# Changing an antibody against a PPOX class F420-dependent enzyme

The target is an archaeal PPOX class F420-dependent enzyme: MCYCKAAKMGMIREKVETFGFTENEMRYIMERRLGRIALVSNNQPHIVPITYEFDGSFFYLSGWNVEYGPSFCEVREKNNVTLLIDDLTSATLWVPRGIEIIGEAETIEKGDFQYMKITPRGKNSWGF

The starting antibody Fv, numbered sequentially along each chain: VH: EVQLVQSGAEVKKPGESLKISCKGSGYTFTDYKIGWVRQMPGKGLEWMGYIYPLVNFTRYSEKFKVQVTISADKSISTAYLQWSSLKASDTAMYYCARERDIVTHPGVLEVWGQGTLVTVSS VL: DIVMTQTPLSLSVTPGQPASISCRSSQSLLYLNGFTYLHWYLQKPGQSPQLLIYEVSKRASGVPDRFSGSGSGTDFTLKISRVEAEDVGVYYCMQSIQFPYTFGQGTKVEIK

Predicted complex (target, then binder):
Amino acid sequence: MCYCKAAKMGMIREKVETFGFTENEMRYIMERRLGRIALVSNNQPHIVPITYEFDGSFFYLSGWNVEYGPSFCEVREKNNVTLLIDDLTSATLWVPRGIEIIGEAETIEKGDFQYMKITPRGKNSWGF
Amino acid sequence: EVQLVQSGAEVKKPGESLKISCKGSGYTFTDYKIGWVRQMPGKGLEWMGYIYPLVNFTRYSEKFKVQVTISADKSISTAYLQWSSLKASDTAMYYCARERDIVTHPGVLEVWGQGTLVTVSS
Amino acid sequence: DIVMTQTPLSLSVTPGQPASISCRSSQSLLYLNGFTYLHWYLQKPGQSPQLLIYEVSKRASGVPDRFSGSGSGTDFTLKISRVEAEDVGVYYCMQSIQFPYTFGQGTKVEIK
């Protein structure tokens, strides 16, 4: 059974300026709450669906439980991750769009909940 | 104490421009979304859109997207709602409201301004 | 857009008696993270709306415990166990699961 503990209480917001997202990227991110997180655990890549909130600087993932197993617990201790947010603009035209956010994840506590906080370090987007 | 104080009532004619304000105090202005809500005379509430001042990001209800402009001045902790050309149908009470928290309770309109009555008539 | 339908639209209540207001959404308000984005506001006569209940059943600060919310999915209820004179006004439900946020039509509560 995986037991996850918050690493440390930290500042909710430390950054004065936004990470360098374009206006279209910012709109895309702010309009959605569903993504996929990729991480490596025991030299095995894992990708799972997740929900997020974005405050302009950091992504916060919540609501996940132990049924996603050790891969989720591995992220709690500062780990390189990739967050993918994507969709199709039109099912008829099959026009993909999305953004890949490369960053570092750590577990924090906020109120009565544990959150996975992702600090962005890079990005790639398409279809905007 | 967290407060949102709106500018005073306005009486205008069709075709005139107008910019009304909502000043926040008692909290860090840039950390919260400020929404605008319309209430036409004798009618219910309509969400118009919001601004997130930290990143200067605005989002509009499609109904209002071309009719109004939402903006903010971070230096004086003030959000604005603006019309370039008023119509008689813009006659309404307009409220600003701050969301509770962007991370834990998105979309909860926790703190409301006192409202600004806008009357547009010939 | 998600349509929010309140019933009744008007309610006259004898002081001290219970009141119940229904709100139905055209789509589920339960999100993948397990939260339900349904909120209630009260607009007293001549005043701004005020937050009453958030996330179905959580009372806002300073709201008396005679107010309670319940429901799930698409069907929600606000109850006042004993209506008092200060409870008169228009009650609105609102969803915030998707944009645009939408309100119910409002339920006017009066004392008879």

Every structure and shift in binding described here is a prediction, with nothing measured.

## 1. Light-chain L32N

Light-chain L32, in CDR-L1, rests against target L34 and T51. Will L32N let the binder engage the target more strongly?

No, less strongly, by prediction. The mutant has no reliable modelled position on the target, so its contacts are unknown. Polar asparagine may be a poor substitute for leucine beside target L34. The starting design remains the incumbent, our best so far.

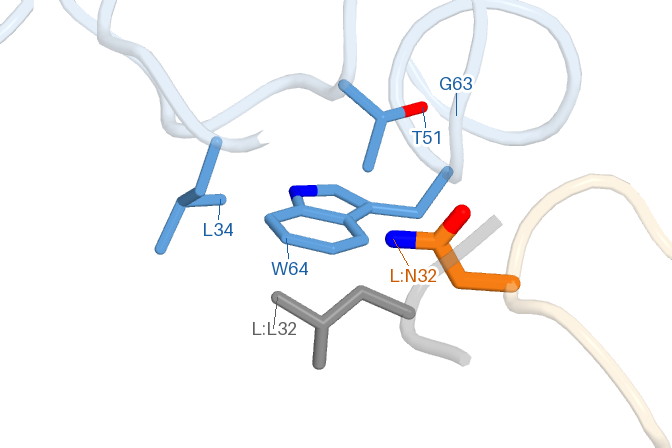
Light-chain L32N, with the old side chain gray, the new one orange and target L34, T51, G63 and W64 blue. Only one of the repeated predictions is pictured each time, with dashes for its possible hydrogen bonds; the discussion ignores those that don't recur across predictions.

## 2. Heavy-chain L54K

Heavy-chain L54, in CDR-H2, only grazes target R13 and D55. What does L54K mean for target engagement?

Stronger engagement is predicted, and this mutant becomes the incumbent. The lysine merely brushes target D55, while heavy-chain D31 loses its salt bridge to target R13. These contacts don't explain the gain, though a positive charge near the aspartate may help.

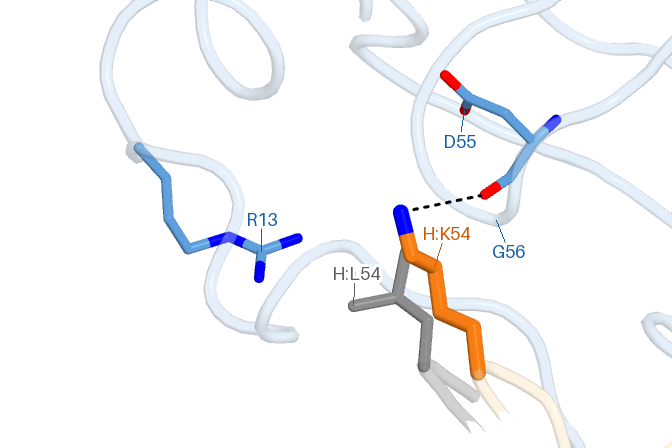
Heavy-chain L54K beside target R13, D55 and G56.

## 3. Light-chain L32I

In the incumbent, light-chain L32 makes only faint contact with target G63 and W64. If we make L32I, do we lose affinity?

No, predicted affinity is kept, and the incumbent stays. Isoleucine lightly touches target L34, T51 and G63. Taken with the asparagine mutant, this suggests that hydrophobic character matters more here than exact shape.

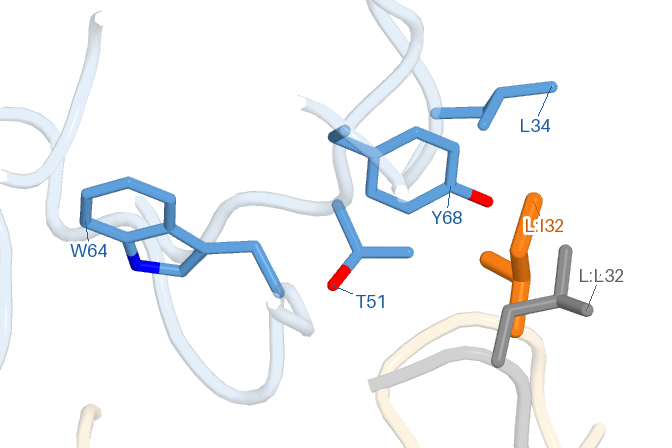
Light-chain L32I with target L34, T51, W64 and Y68.

## 4. Heavy-chain V103I

Heavy-chain V103, in CDR-H3, nestles against target Y60, K110 and Y115. Might V103I make this a weaker binder?

Not weaker, just about equivalent in the prediction. Isoleucine meets the same residues, so its extra carbon seems to fit without adding much. The incumbent keeps valine.

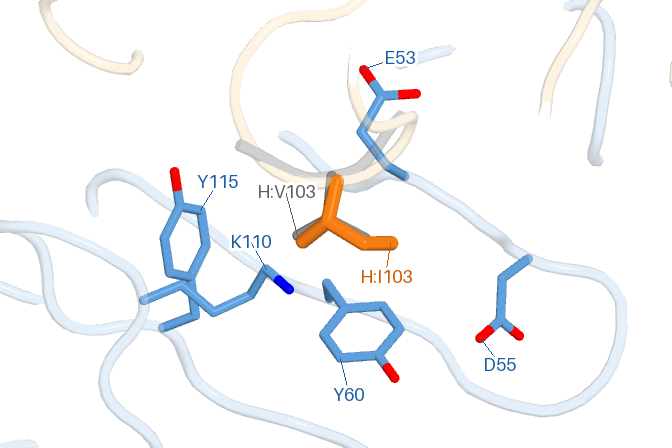
Heavy-chain V103I among target Y60, K110 and Y115.

## 5. Light-chain N33D

Light-chain N33, in CDR-L1, lies against target S62. Is N33D something we'd regret ordering, binding-wise?

Not really; computed binding is essentially unchanged. Aspartate forms a salt bridge with target R33, which also gains a hydrogen bond from light-chain Y37. The cost of stripping water from these groups may cancel their attraction. The change is not carried forward.

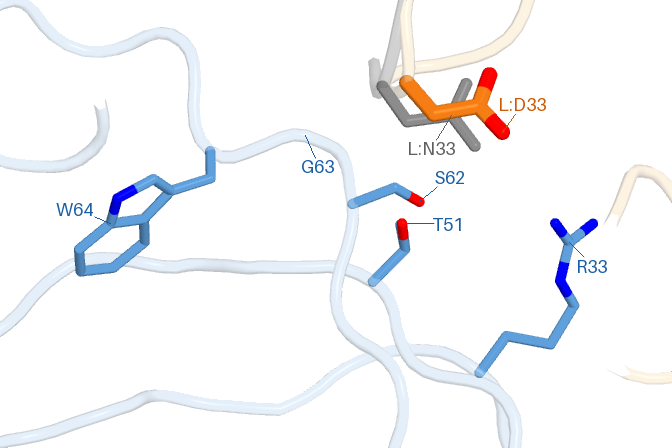
Light-chain N33D near target R33, T51 and S62.

## 6. Heavy-chain R59K

Heavy-chain R59, in CDR-H2, leans on target E31, a helix residue. Briefly: R59K and binding?

No real effect is predicted, so the incumbent stands. Lysine keeps the contact and adds a salt bridge to that glutamate. Arginine already supplies a positive charge, which may leave little to gain.

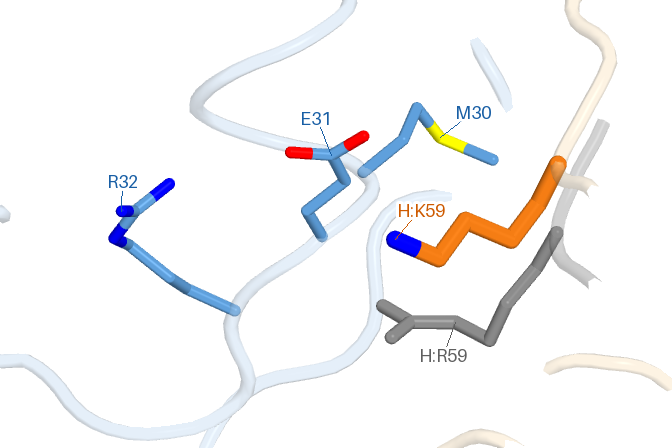
Heavy-chain R59K beside target M30, E31 and R32.

## 7. Light-chain Y101R

Light-chain Y101, in CDR-L3, just reaches target R33. Will Y101R let the binder engage more strongly?

No, about as strongly, as modelled. The new arginine finds no consistent partner on the target, suggesting that the tyrosine's glancing contact contributes little. We stay with the incumbent.

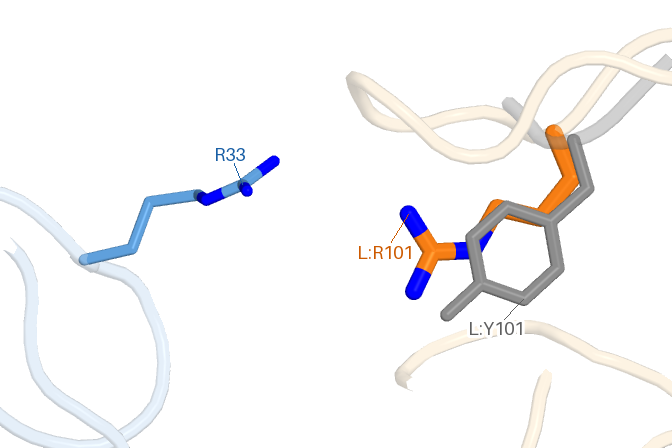
Light-chain Y101R with target R33.

## 8. Heavy-chain F57I

Heavy-chain F57, in CDR-H2, sits against R27 and M30 on a target helix. What consequence would you predict for engagement after F57I?

Stronger engagement is expected, making this mutant the incumbent. Isoleucine retains both partners and reaches target M26. The backbone of heavy-chain T58 gains a hydrogen bond to target R27, and light-chain Y37 settles against target R33. The smaller, branched side chain may let CDR-H2 sit closer to the helix.

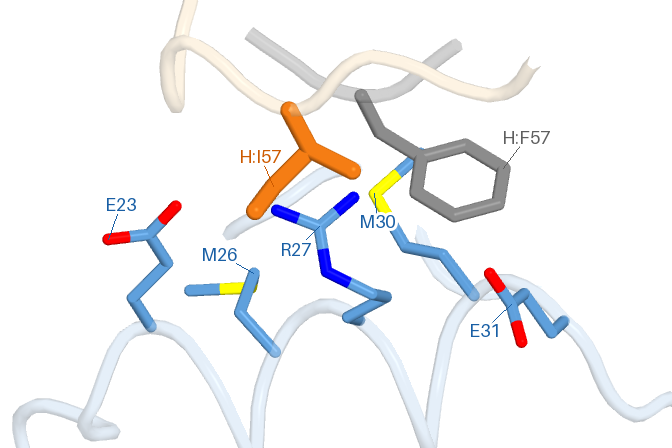
Heavy-chain F57I alongside target M26, R27 and M30.

## 9. Heavy-chain T104D

Heavy-chain T104, in CDR-H3, presses against target K110 and Y115. If we make T104D, do we lose affinity?

Yes, predicted affinity falls sharply, and the incumbent keeps threonine. Aspartate makes a salt bridge with target K110 and a hydrogen bond to target Y115, while heavy-chain K54 gains a hydrogen bond to the backbone of target D55. Those bonds don't explain the loss. Perhaps partly burying a charge and giving up threonine's packing costs more than they repay.

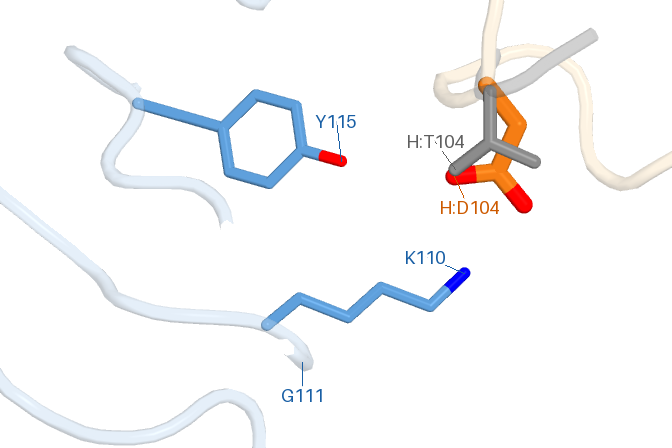
Heavy-chain T104D with target K110, G111 and Y115.

## 10. Heavy-chain Y52V

Heavy-chain Y52, in CDR-H2, contacts target M30 and D55 and hydrogen-bonds to the latter's backbone. Could Y52V leave us with a weaker binder?

Yes, a far weaker one is predicted, and the incumbent holds. The mutant cannot be placed on the target with confidence. Valine has neither tyrosine's reach nor its hydroxyl, so it probably sacrifices both the packing and the hydrogen bond.

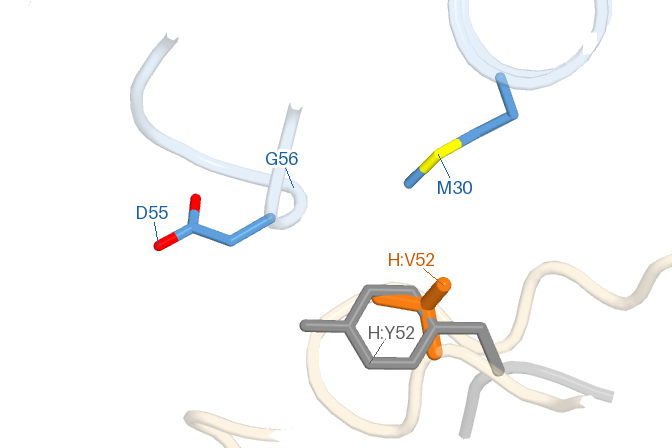
Heavy-chain Y52V near target M30, D55 and G56.

## 11. Heavy-chain V103I

Heavy-chain V103 still rests on target Y60, K110 and Y115. Would we regret ordering V103I in the current incumbent?

Not really; predicted binding again hardly moves, and valine stays. Isoleucine keeps those partners and adds target E53, F54 and D55, but heavy-chain P106 loses its contact with target E53. The larger side chain may redistribute the loop's packing without improving it.

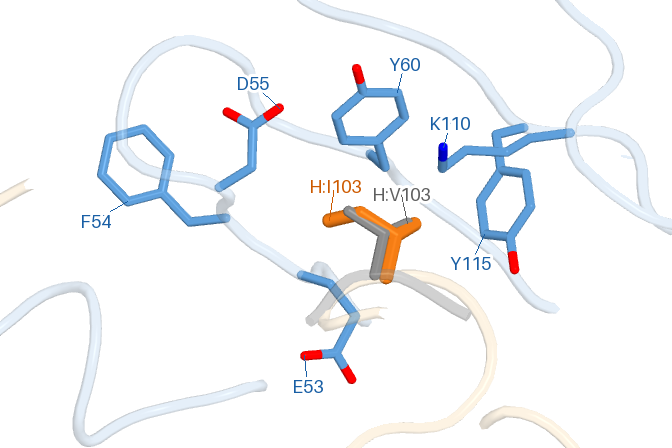
Heavy-chain V103I among target E53, F54, D55, Y60, K110 and Y115.

## 12. Light-chain Y37E

Light-chain Y37, in CDR-L1, lies against target R33. In short: Y37E and binding?

No appreciable effect is computed. Glutamate replaces the packing with a salt bridge to the same arginine, apparently an even trade. The incumbent retains tyrosine.

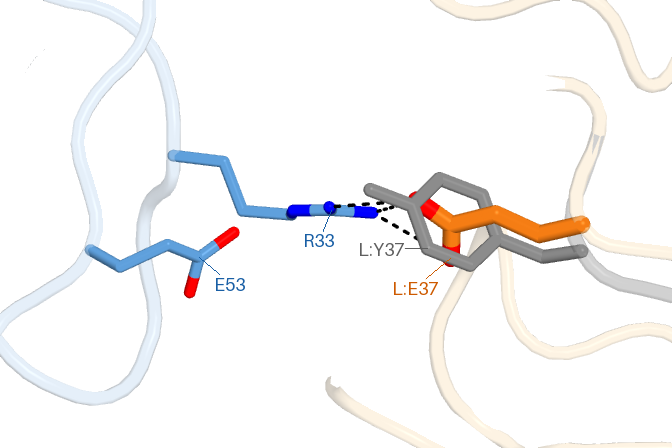
Light-chain Y37E with target R33 and E53.

## 13. Light-chain F35R

Light-chain F35, in CDR-L1, meets F113 on a target strand. Will F35R let the binder engage more strongly?

Yes, more strongly in the prediction, and the mutant takes over as incumbent. Arginine still lies against target F113, possibly benefiting from a cation's attraction to an aromatic ring.

Shifts elsewhere may contribute too. Heavy-chain V103 gains a backbone hydrogen bond to target Y115, heavy-chain T104 trades target Y115 for F113, and light-chain L32 replaces light-chain N33 against target T51.

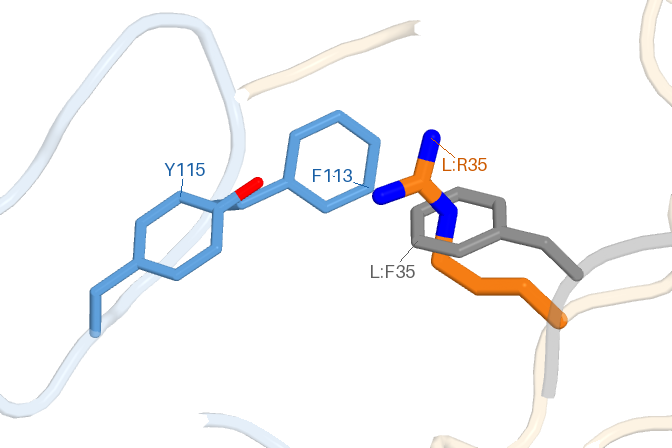
Light-chain F35R beside target F113 and Y115.

## 14. Heavy-chain I57F

Heavy-chain I57 touches target M26, R27 and M30. What happens to engagement if I57F restores the phenylalanine?

Probably no change, according to the prediction, so the incumbent keeps isoleucine. Phenylalanine holds target R27 and M30 but loses M26, and the backbone hydrogen bond from heavy-chain T58 to target R27 disappears.

Isoleucine's earlier advantage therefore does not recur with light-chain R35 present. The contacts don't say why, and any benefit from a closer fit seems to depend on context.

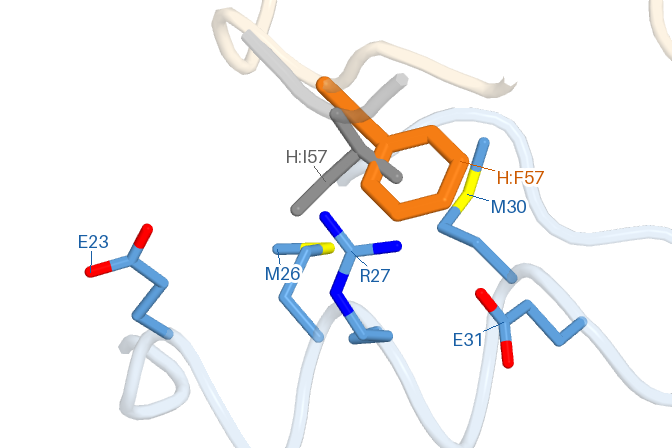
Heavy-chain I57F alongside target M26, R27 and M30.

## 15. Heavy-chain R59K

Heavy-chain R59 now both leans on target E31 and hydrogen-bonds to its backbone. If we make R59K here, do we lose affinity?

No, modelled affinity is kept, and so is the incumbent. Lysine stays against the glutamate, swapping the hydrogen bond for a salt bridge, while light-chain N33 regains contact with target T51. Either positive side chain seems to serve.

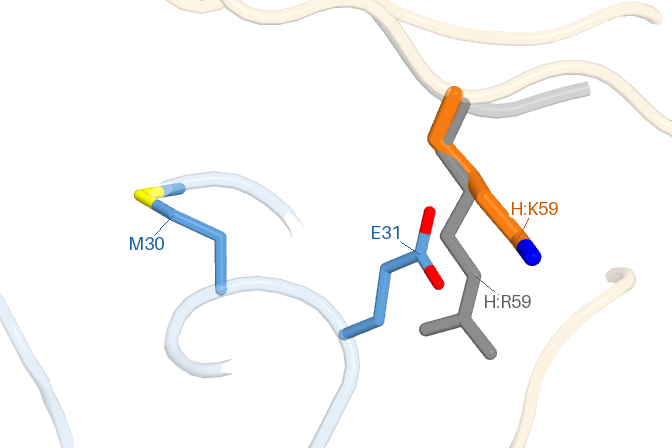
Heavy-chain R59K with target M30 and E31.

## What this target wants from a binder

The best design in the series carries heavy-chain L54K, heavy-chain F57I and light-chain F35R: VH: EVQLVQSGAEVKKPGESLKISCKGSGYTFTDYKIGWVRQMPGKGLEWMGYIYPKVNITRYSEKFKVQVTISADKSISTAYLQWSSLKASDTAMYYCARERDIVTHPGVLEVWGQGTLVTVSS VL: DIVMTQTPLSLSVTPGQPASISCRSSQSLLYLNGRTYLHWYLQKPGQSPQLLIYEVSKRASGVPDRFSGSGSGTDFTLKISRVEAEDVGVYYCMQSIQFPYTFGQGTKVEIK

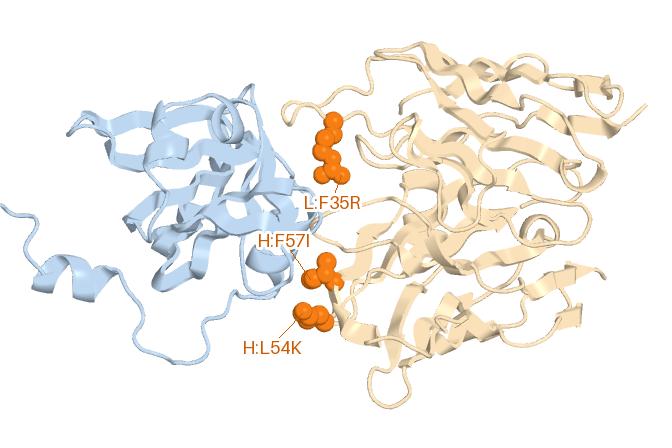
The whole final complex, with the target pale blue, the binder pale orange and the side chains that differ from the start as orange spheres.

This design is predicted to bind far better than the start, and its interface is modelled with confidence.

In heavy-chain CDR-H2, the predictions favor tyrosine at 52, reaching target M30 and the backbone of target D55. Heavy-chain position 57 suits a hydrophobic side chain against the target helix, with isoleucine matching or beating phenylalanine. Lysine is preferred to leucine at heavy-chain 54, while arginine or lysine at heavy-chain 59 can face target E31.

In CDR-H3, they favor valine or isoleucine at heavy-chain 103, against target Y60, K110 and Y115, and neutral threonine at heavy-chain 104. Heavy-chain D101, never varied here, already gives target K110 a salt bridge.

On the light chain, they favor leucine or isoleucine at 32, near target T51, and arginine at 35, against target F113. Light-chain Y31, Y37 and the backbone of light-chain I97 hold target R33.

The changes to avoid are heavy-chain Y52V and T104D, both large predicted losses, along with light-chain L32N. Nor do the predictions reward salt bridges for their own sake: none of the mutants that add one outranks its incumbent.